Designing a minibinder against Streptomyces Cse2/CasB

The target is Cse2/CasB from Streptomyces, a subunit of the type I-E CRISPR surveillance complex. Its site is a mostly helical surface that mixes hydrophobic side chains with charged ones, and the binder is a 64-residue miniprotein with three helices.

Target sequence: MTTPTPANGSGLGRYTAFMNHVRRLCTTPEGRVDLRTGLLNGIGEHHAGTTSEHGHGDLWRMYMRITTGDYTIPIPDQTPPARRRTAEEPFLLAATLYATYDAPNPKRTDIPAPLKREPDAQPWQNLGWTLRTATALRPDTARGILTSLCECDYTDLITELPATVSLLRSGGATIRYPVLIRDVVRWQRWPDDVRIEWARSYTTKQNSNKENTK

Starting binder: SIERNRRFIRAFQDFLEDNEKSLSDDDLRSVRSSLEYKERNLAARRGRGDDDDDDFRRFFRRRR

Co-folded model of the target and the binder:
């Protein structure tokens, strides 16, 4: 039993603990492969045939890897049984995005092993913050991406996030996956609240944000 | 939806135009693959609409 998740008081604790678990799984090539396979087959199938458009059969491999050793995905206790698969989906999405775009490529031996711990995150370090701080994007490009994401309902959002994360990570932008999980979960029921929070982070001066970058 | 997809496509094109000389080959391939996927999705939506003489997609095809 390890020291508890970060106690920054942000309500991110269970999301951070989940990402710590994901990071541990991604320290091995097998973990990286398994976490990449399910969602990549569902999302990156522009050239490969698939049995579904979204997450069904392709996510089972990830699920089995994540739940190895009696691990349970930390969905809210009050989640109705009929909603359990949907409640897990944001966690699975973030895990495969991390494994694909942040964890080392299994074939790269010259890259240091990633830290097993998720970095501390502030609750306002959402994708709006990421887009504001993305130095590889012109402001109008970043605003266009934000606008298009905010126009998505939940189903469209989860299909657009992989390509968006790929672009952001290619440009070196920082993504706080615990915040992303929380926001995608909340998009299921309160999308307008999350949209406003993303817009605020994108447009609002974040004094400590810039100084903390260094 | 079509307008949103075009805006994404434009953003990806602008990103590539601005950064292609500074990105690694792997990063370029990843972003280009995502762009191609979005372009195929847009073309597929237009093709389905054009091939169907049923013009009810705004009302009935919402079922997706």
């Amino acid at each position: 039993m390890t020291t508890p998740t970060p106690a920054n008081g942000s309500g991110l604790g269970r999301y951070t603990a989940f990402m710590n678990h994901v990071r541990r799984l991604c320290t091995t090539p097998e973990g990286r492969v398994d976490l990449r396979t399910g969602l990549l087959n569902g999302i990156g199938e522009h050239h490969a045939g698939t049995t579904s458009e979204h997450g069904h059969g392709d996510l089972w491999r990830m699920y089995m890897r994540i739940t190895t050793g009696d691990y349970t995905i930390p969905i809210p206790d009050q989640t109705p049984p009929a909603r359990r698969r949907t409640a897990e989906e944001p966690f699975l999405l973030a895990a495969t995005l991390y494994a694909t775009y942040d964890a080392p490529n299994p074939k790269r031996t010259d890259i240091p092993a990633p830290l097993k711990r998720e970095p501390d995150a502030q609750p306002w370090q959402n994708l709006g913050w990421t887009l504001r701080t993305a130095t590889a994007l012109r402001p109008d490009t970043a605003r266009g991406i934000l606008t298009s994401l905010c126009e998505c309902d939940y189903t469209d959002l989860i299909t657009e996030l992989p390509a968006t994360v790929s672009l952001l990570r290619s440009g070196g932008a920082t993504i706080r996956y615990p915040v992303l999980i929380r926001d995608v979960v909340r998009w299921q029921r309160w999308p307008d609240d999350v949209r406003i929070e993303w817009a605020r982070s994108y447009t609002t001066k974040q004094n400590s944000n810039k100084e903390n970058t260094k | 939806s079509i307008e949103r997809n075009r805006r994404f496509i434009r953003a990806f094109q602008d990103f590539l135009e601005d950064n292609e000389k500074s990105l690694s080959d792997d990063d370029l391939r990843s972003v280009r693959s995502s762009l191609e996927y979005k372009e195929r999705n847009l073309a597929a939506r237009r093709g389905r609409g054009d091939d169907d003489d049923d013009d009810f997609r705004r009302f009935f095809r919402r079922r997706r």

All structures and effects here are computed, and none has been confirmed by experiment. Residues numbered above 100 belong to the target, and the rest belong to the binder unless stated otherwise.

Binder helix 1 runs from the target's acidic E151 and D156, past hydrophobic I145 and L167, to basic R138. Helix 2 lies beside it, near E160, A163 and S170. Each variant is built on and compared with the reference, the best design so far, which is initially the starting binder.

R4K+R7K+F15A, all in helix 1, gives a large predicted loss. In the reference, R4 and R7 form salt bridges with D156 and E151, while F15 covers L137, L167, S170 and G171. The variant cannot be placed reliably on the target. Lysine keeps the charge but lacks arginine's broad hydrogen-bonding head, and alanine removes the ring, so any of the swaps could be responsible.

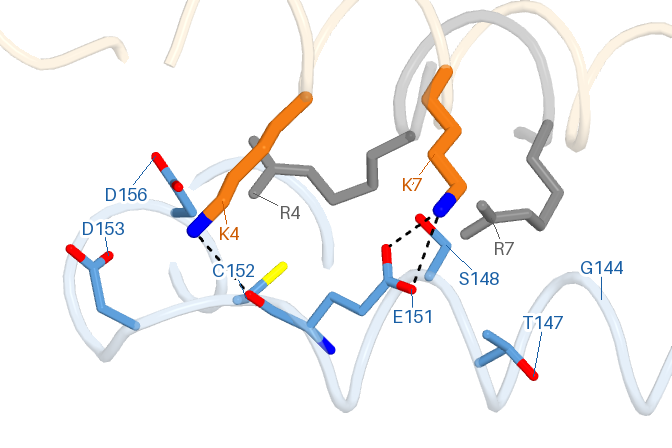
R4K and R7K near target S148, E151 and D156, with old side chains in gray, new ones in orange and target residues in blue. Each close-up shows one of several predicted models, with close polar atoms joined by dashes; the text follows the consensus of the predictions, so the two can differ.

F12H+R40A is predicted to be harmful. F12, in helix 1, rests against A163 and L167, whereas histidine keeps only L167, and S34 also loses A163. Position 40, in helix 2, has no lasting contact either way, so the likelier cause is a smaller, more polar ring on a hydrophobic patch.

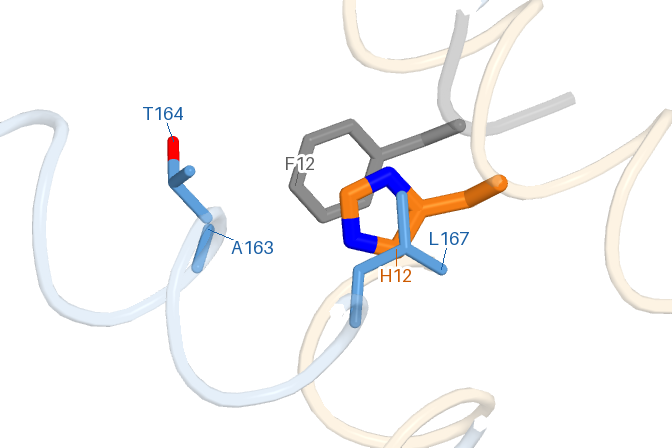
F12H beside target A163, T164 and L167.

F15M+V31L+S33A is predicted to be neutral. M15 keeps most of the ring's partners, trading S170 for A136. In helix 2, L31 settles against L167 and S170, which valine only grazed, and position 33 stays out of contact. The binder shifts and F8 leaves S148 and L149 for I145, so the changes may cancel out. The reference stays.

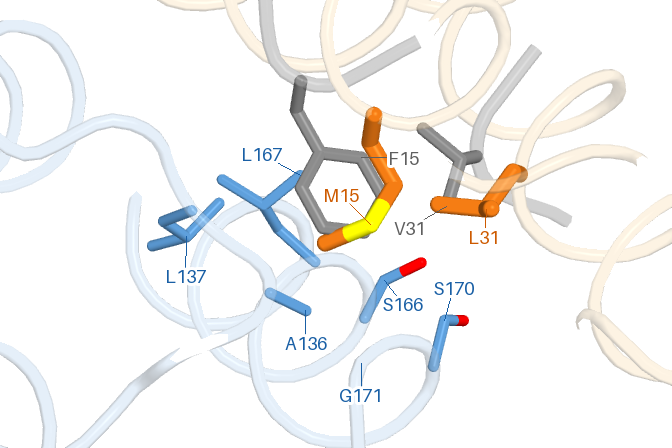
F15M and V31L around target L137, L167 and S170.

For R7Y+F8Q+R40K, the predicted effect is strongly negative. R7 had paired with E151 and hydrogen-bonded to S148, while its helix 1 neighbor F8 lay against S148, L149 and E160. No dependable binding arrangement emerges. Losing a charge and a hydrophobic side chain together is a more plausible cause than the mild swap at position 40.

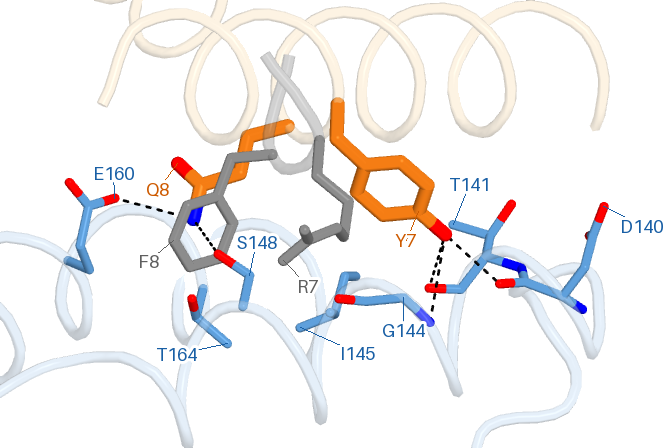
R7Y and F8Q near target I145, S148 and E160.

K38F+F56I brings a predicted gain and becomes the reference. K38, in helix 2, formed a salt bridge with E160, and phenylalanine instead lies against both E160 and A163. Covering alanine and the carbon portion of glutamate may be worth more than an exposed ion pair. Position 56, in helix 3, makes no lasting target contact, though an indirect contribution cannot be excluded.

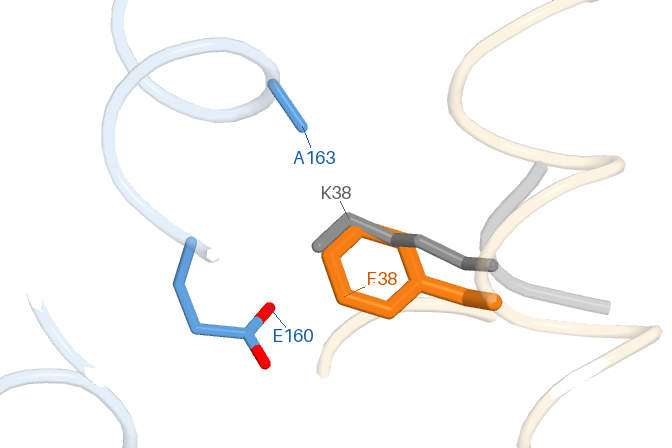
K38F beside target E160 and A163.

F8Q+A11L+F15M is expected to reduce affinity sharply. These positions line the binding face of helix 1, with F8 and A11 both touching I145 in the reference and F15 covering L137 and L167. The variant's placement is too uncertain to interpret. Since F15M appeared earlier in a neutral variant, suspicion falls more on the polar glutamine or on crowding by leucine.

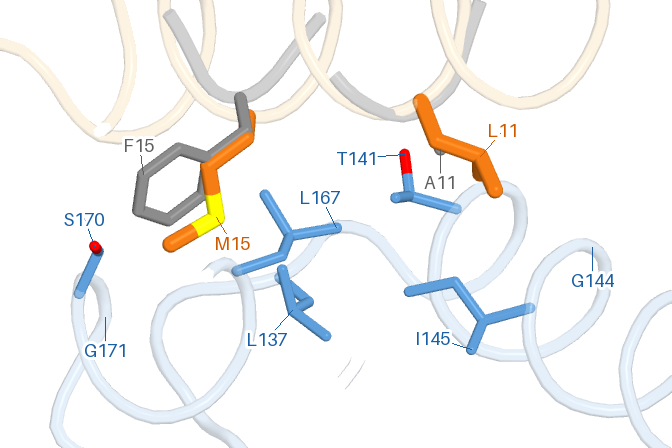
F15M and A11L near target L137, I145 and L167.

F8A+D14E is predicted to be highly deleterious. Alanine gives up all of F8's contacts, the binder shifts, and F38 loses E160. Farther along helix 1, E14 preserves the aspartate's salt bridge with R138 and adds a hydrogen bond to T141. That points to the space left at position 8 as the probable cause.

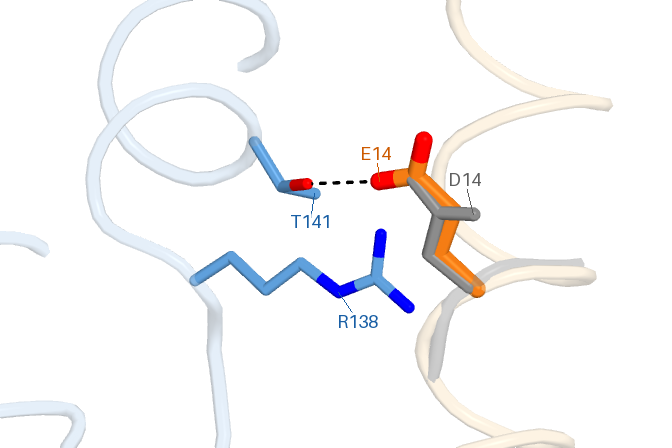
D14E beside target R138 and T141.

With R4Y+R7N, the predicted loss is large. Y4 still touches S148 and C152, and N7 keeps a hydrogen bond to S148, but the salt bridges to D156 and E151 are gone. The binder also shifts. Neutral side chains appear to be poor substitutes for arginine at this acidic end of the site.

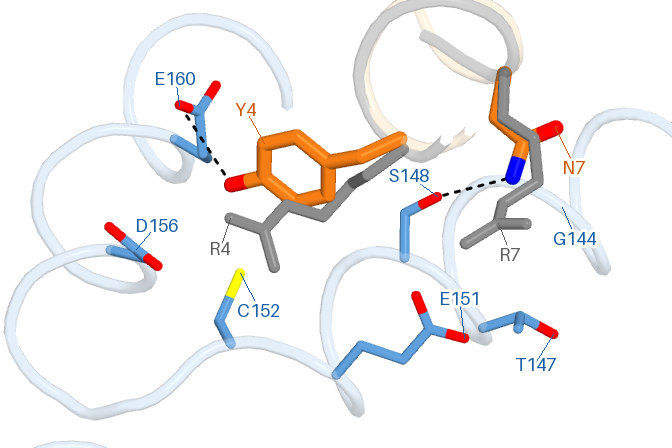
R4Y and R7N near target S148, E151 and D156.

The predicted effect of R4Y+S34N is negative. Y4 hydrogen-bonds to E160 and, through a backbone interaction, to S148, but gives up D156 as the binder shifts. N34, in helix 2, touches A163 just as serine did. The loss is milder than with R4Y+R7N, which suggests that keeping R7 matters, although S34N also distinguishes the two.

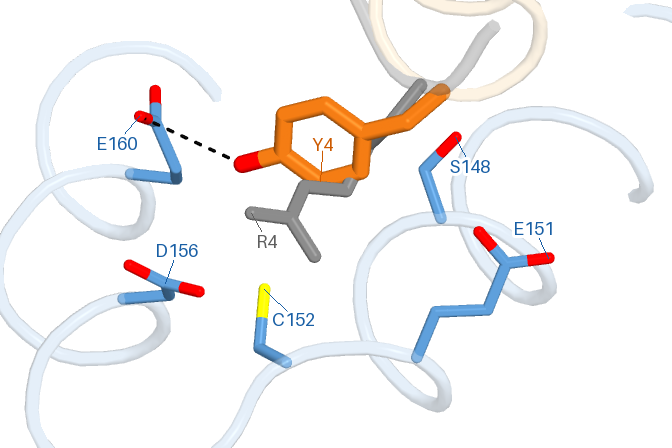
R4Y among target S148, D156 and E160.

D27N+S30N, in helix 2, is predicted to be very harmful. N27 keeps the aspartate's contact with S170 and adds hydrogen bonds to R108 and the S170 backbone. N30, however, loses the serine's hydrogen bond to S166 and only brushes the target. As the binder shifts, F8, L23 and S34 each lose a contact, so the new bonds may come at the expense of the wider fit.

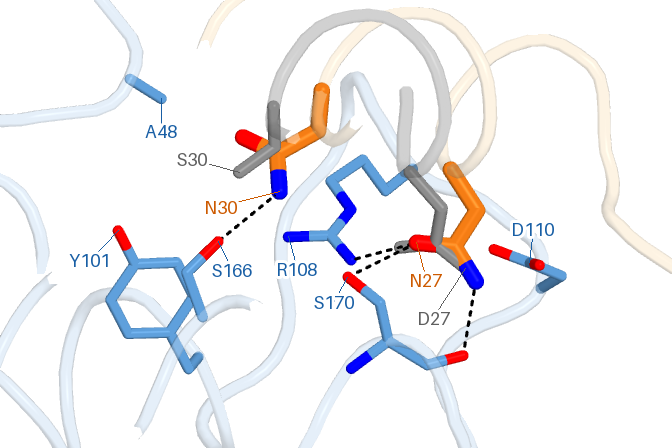
D27N and S30N near target R108, S166 and S170.

R4W+D14I is expected to reduce affinity substantially. W4 lies against D156 and E160, and I14 against R138, but the salt bridges made by R4 and D14 disappear and the binder shifts. Touching a charged residue with a hydrophobic side chain seems not to replace pairing with its charge.

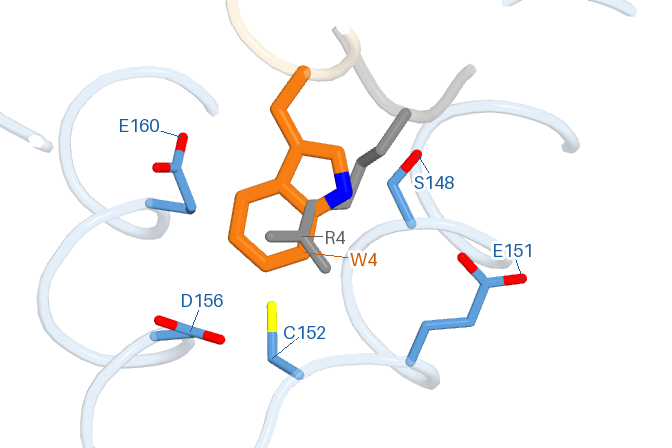
R4W near target D156 and E160.

D27S+S30D results in a predicted loss. S27 leaves S170 to hydrogen-bond with D110, and D30 exchanges the serine's bond to S166 for a salt bridge with R108. S34 loses A163 too. Helix 2 appears to be drawn toward a target loop at the cost of its original seating.

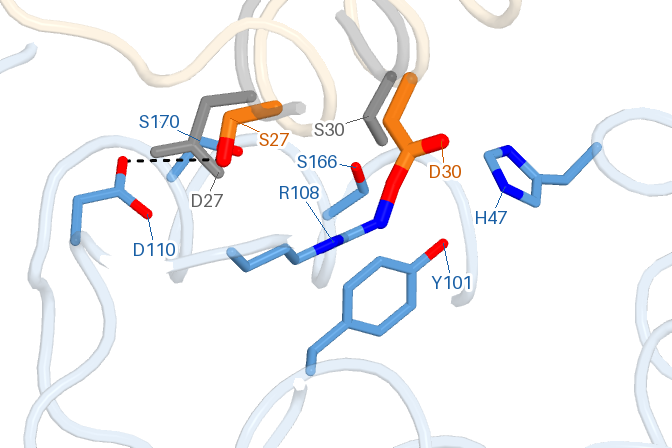
S30D and D27S near target R108, D110, S166 and S170.

For A11M+D14G+L23Y, the predicted effect is severely negative. In the reference, A11 fits against I145, D14 pairs with R138, and L23, in the loop after helix 1, touches S170. The variant has no trustworthy placement. Methionine may crowd the interface, and glycine both removes a charge and tends to weaken helices, but the swaps cannot be separated.

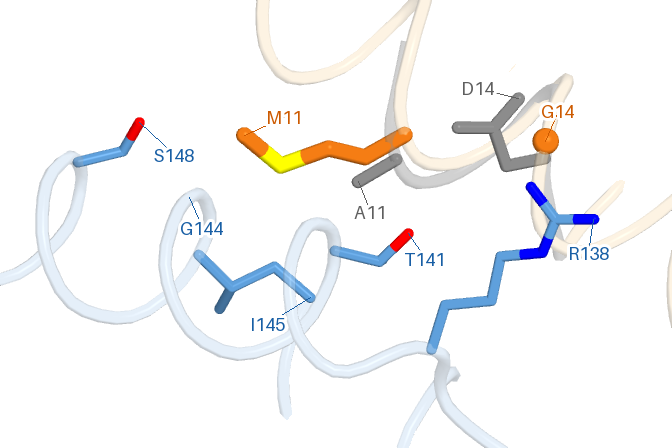
A11M and D14G near target R138, T141 and I145.

F8L+F12W+F15Q is predicted to be strongly deleterious. It replaces the phenylalanines through which helix 1 covers I145, A163, L137 and L167, and where the binder would sit becomes unclear. Leucine brings a branched shape, tryptophan more bulk and glutamine polarity, any of which could disturb this hydrophobic core.

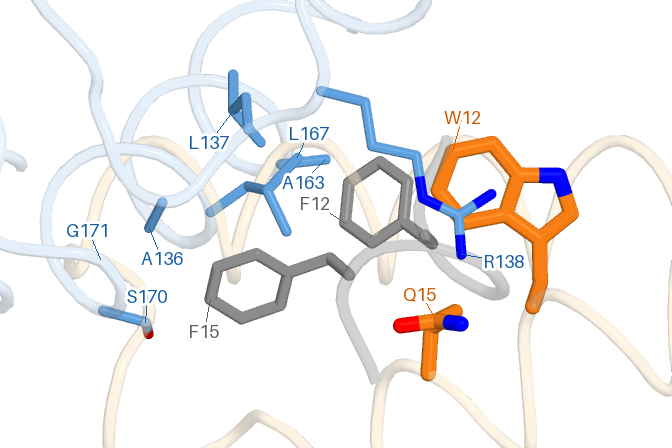
F15Q and F12W near target L137, A163 and L167, with the variant laid onto the reference's pose.

F8Y+F15W also produces a large predicted loss. W15 retains the partners of F15, while Y8 hydrogen-bonds to E160 but loses I145 and L149, and the binder shifts. The hydroxyl may draw the ring away from hydrophobic surface, though tryptophan's bulk could also contribute.

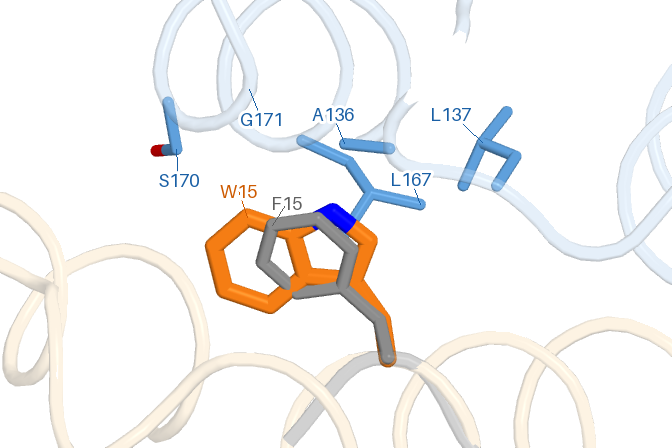
F15W against target L137, L167, S170 and G171.

F8M+F15Y+L23M is expected to enhance affinity and becomes the reference. M8 keeps I145 and S148 while releasing L149 and E160. Y15 keeps L137 and L167, reaches A136, and adds hydrogen bonds to S170 and the backbone of L167 and G171. M23 only skims S170, which leucine rested against. Tyrosine is the most plausible source of the gain, since its ring covers hydrophobic surface while its hydroxyl can satisfy nearby polar groups, but no variant tests it alone.

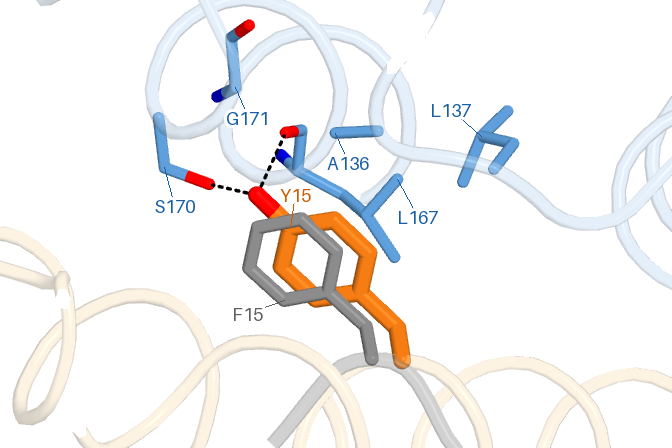
F15Y against target A136, L137, L167, S170 and G171.

This design is the best overall, with a confidently modelled interface and a predicted gain over the start. It carries F8M+F15Y+L23M+K38F+F56I.

Final binder: SIERNRRMIRAFQDYLEDNEKSMSDDDLRSVRSSLEYFERNLAARRGRGDDDDDDIRRFFRRRR

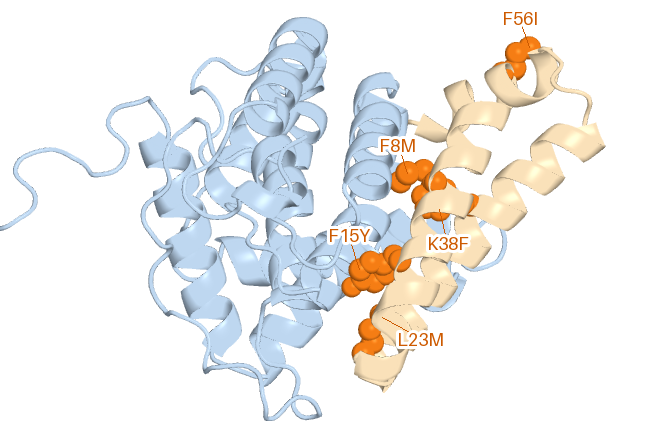
The final complex, with the target in pale blue, the binder in pale orange and side chains that differ from the start as orange spheres.

The predictions favor a binder whose first helix has a hydrophobic center and charged ends. Arginines at 4 and 7 meet D156 and E151, and aspartates at 14 and 18 meet R138. Between them, position 8 suits methionine or phenylalanine against I145, position 11 a small alanine, and position 12 phenylalanine over A163 and L167. At 15, the best design has tyrosine, combining hydrophobic cover with hydrogen bonds near S170. On helix 2, the predictions favor keeping D27 by S170 and S30 by S166, with phenylalanine at 38 over E160 and A163.

They argue against replacing the arginines, removing the charge at 14, making position 8 tiny or polar, enlarging position 11, or trading helix 2's contacts for bonds to R108 and D110. Because the swaps come in groups, these preferences for individual positions remain inferences.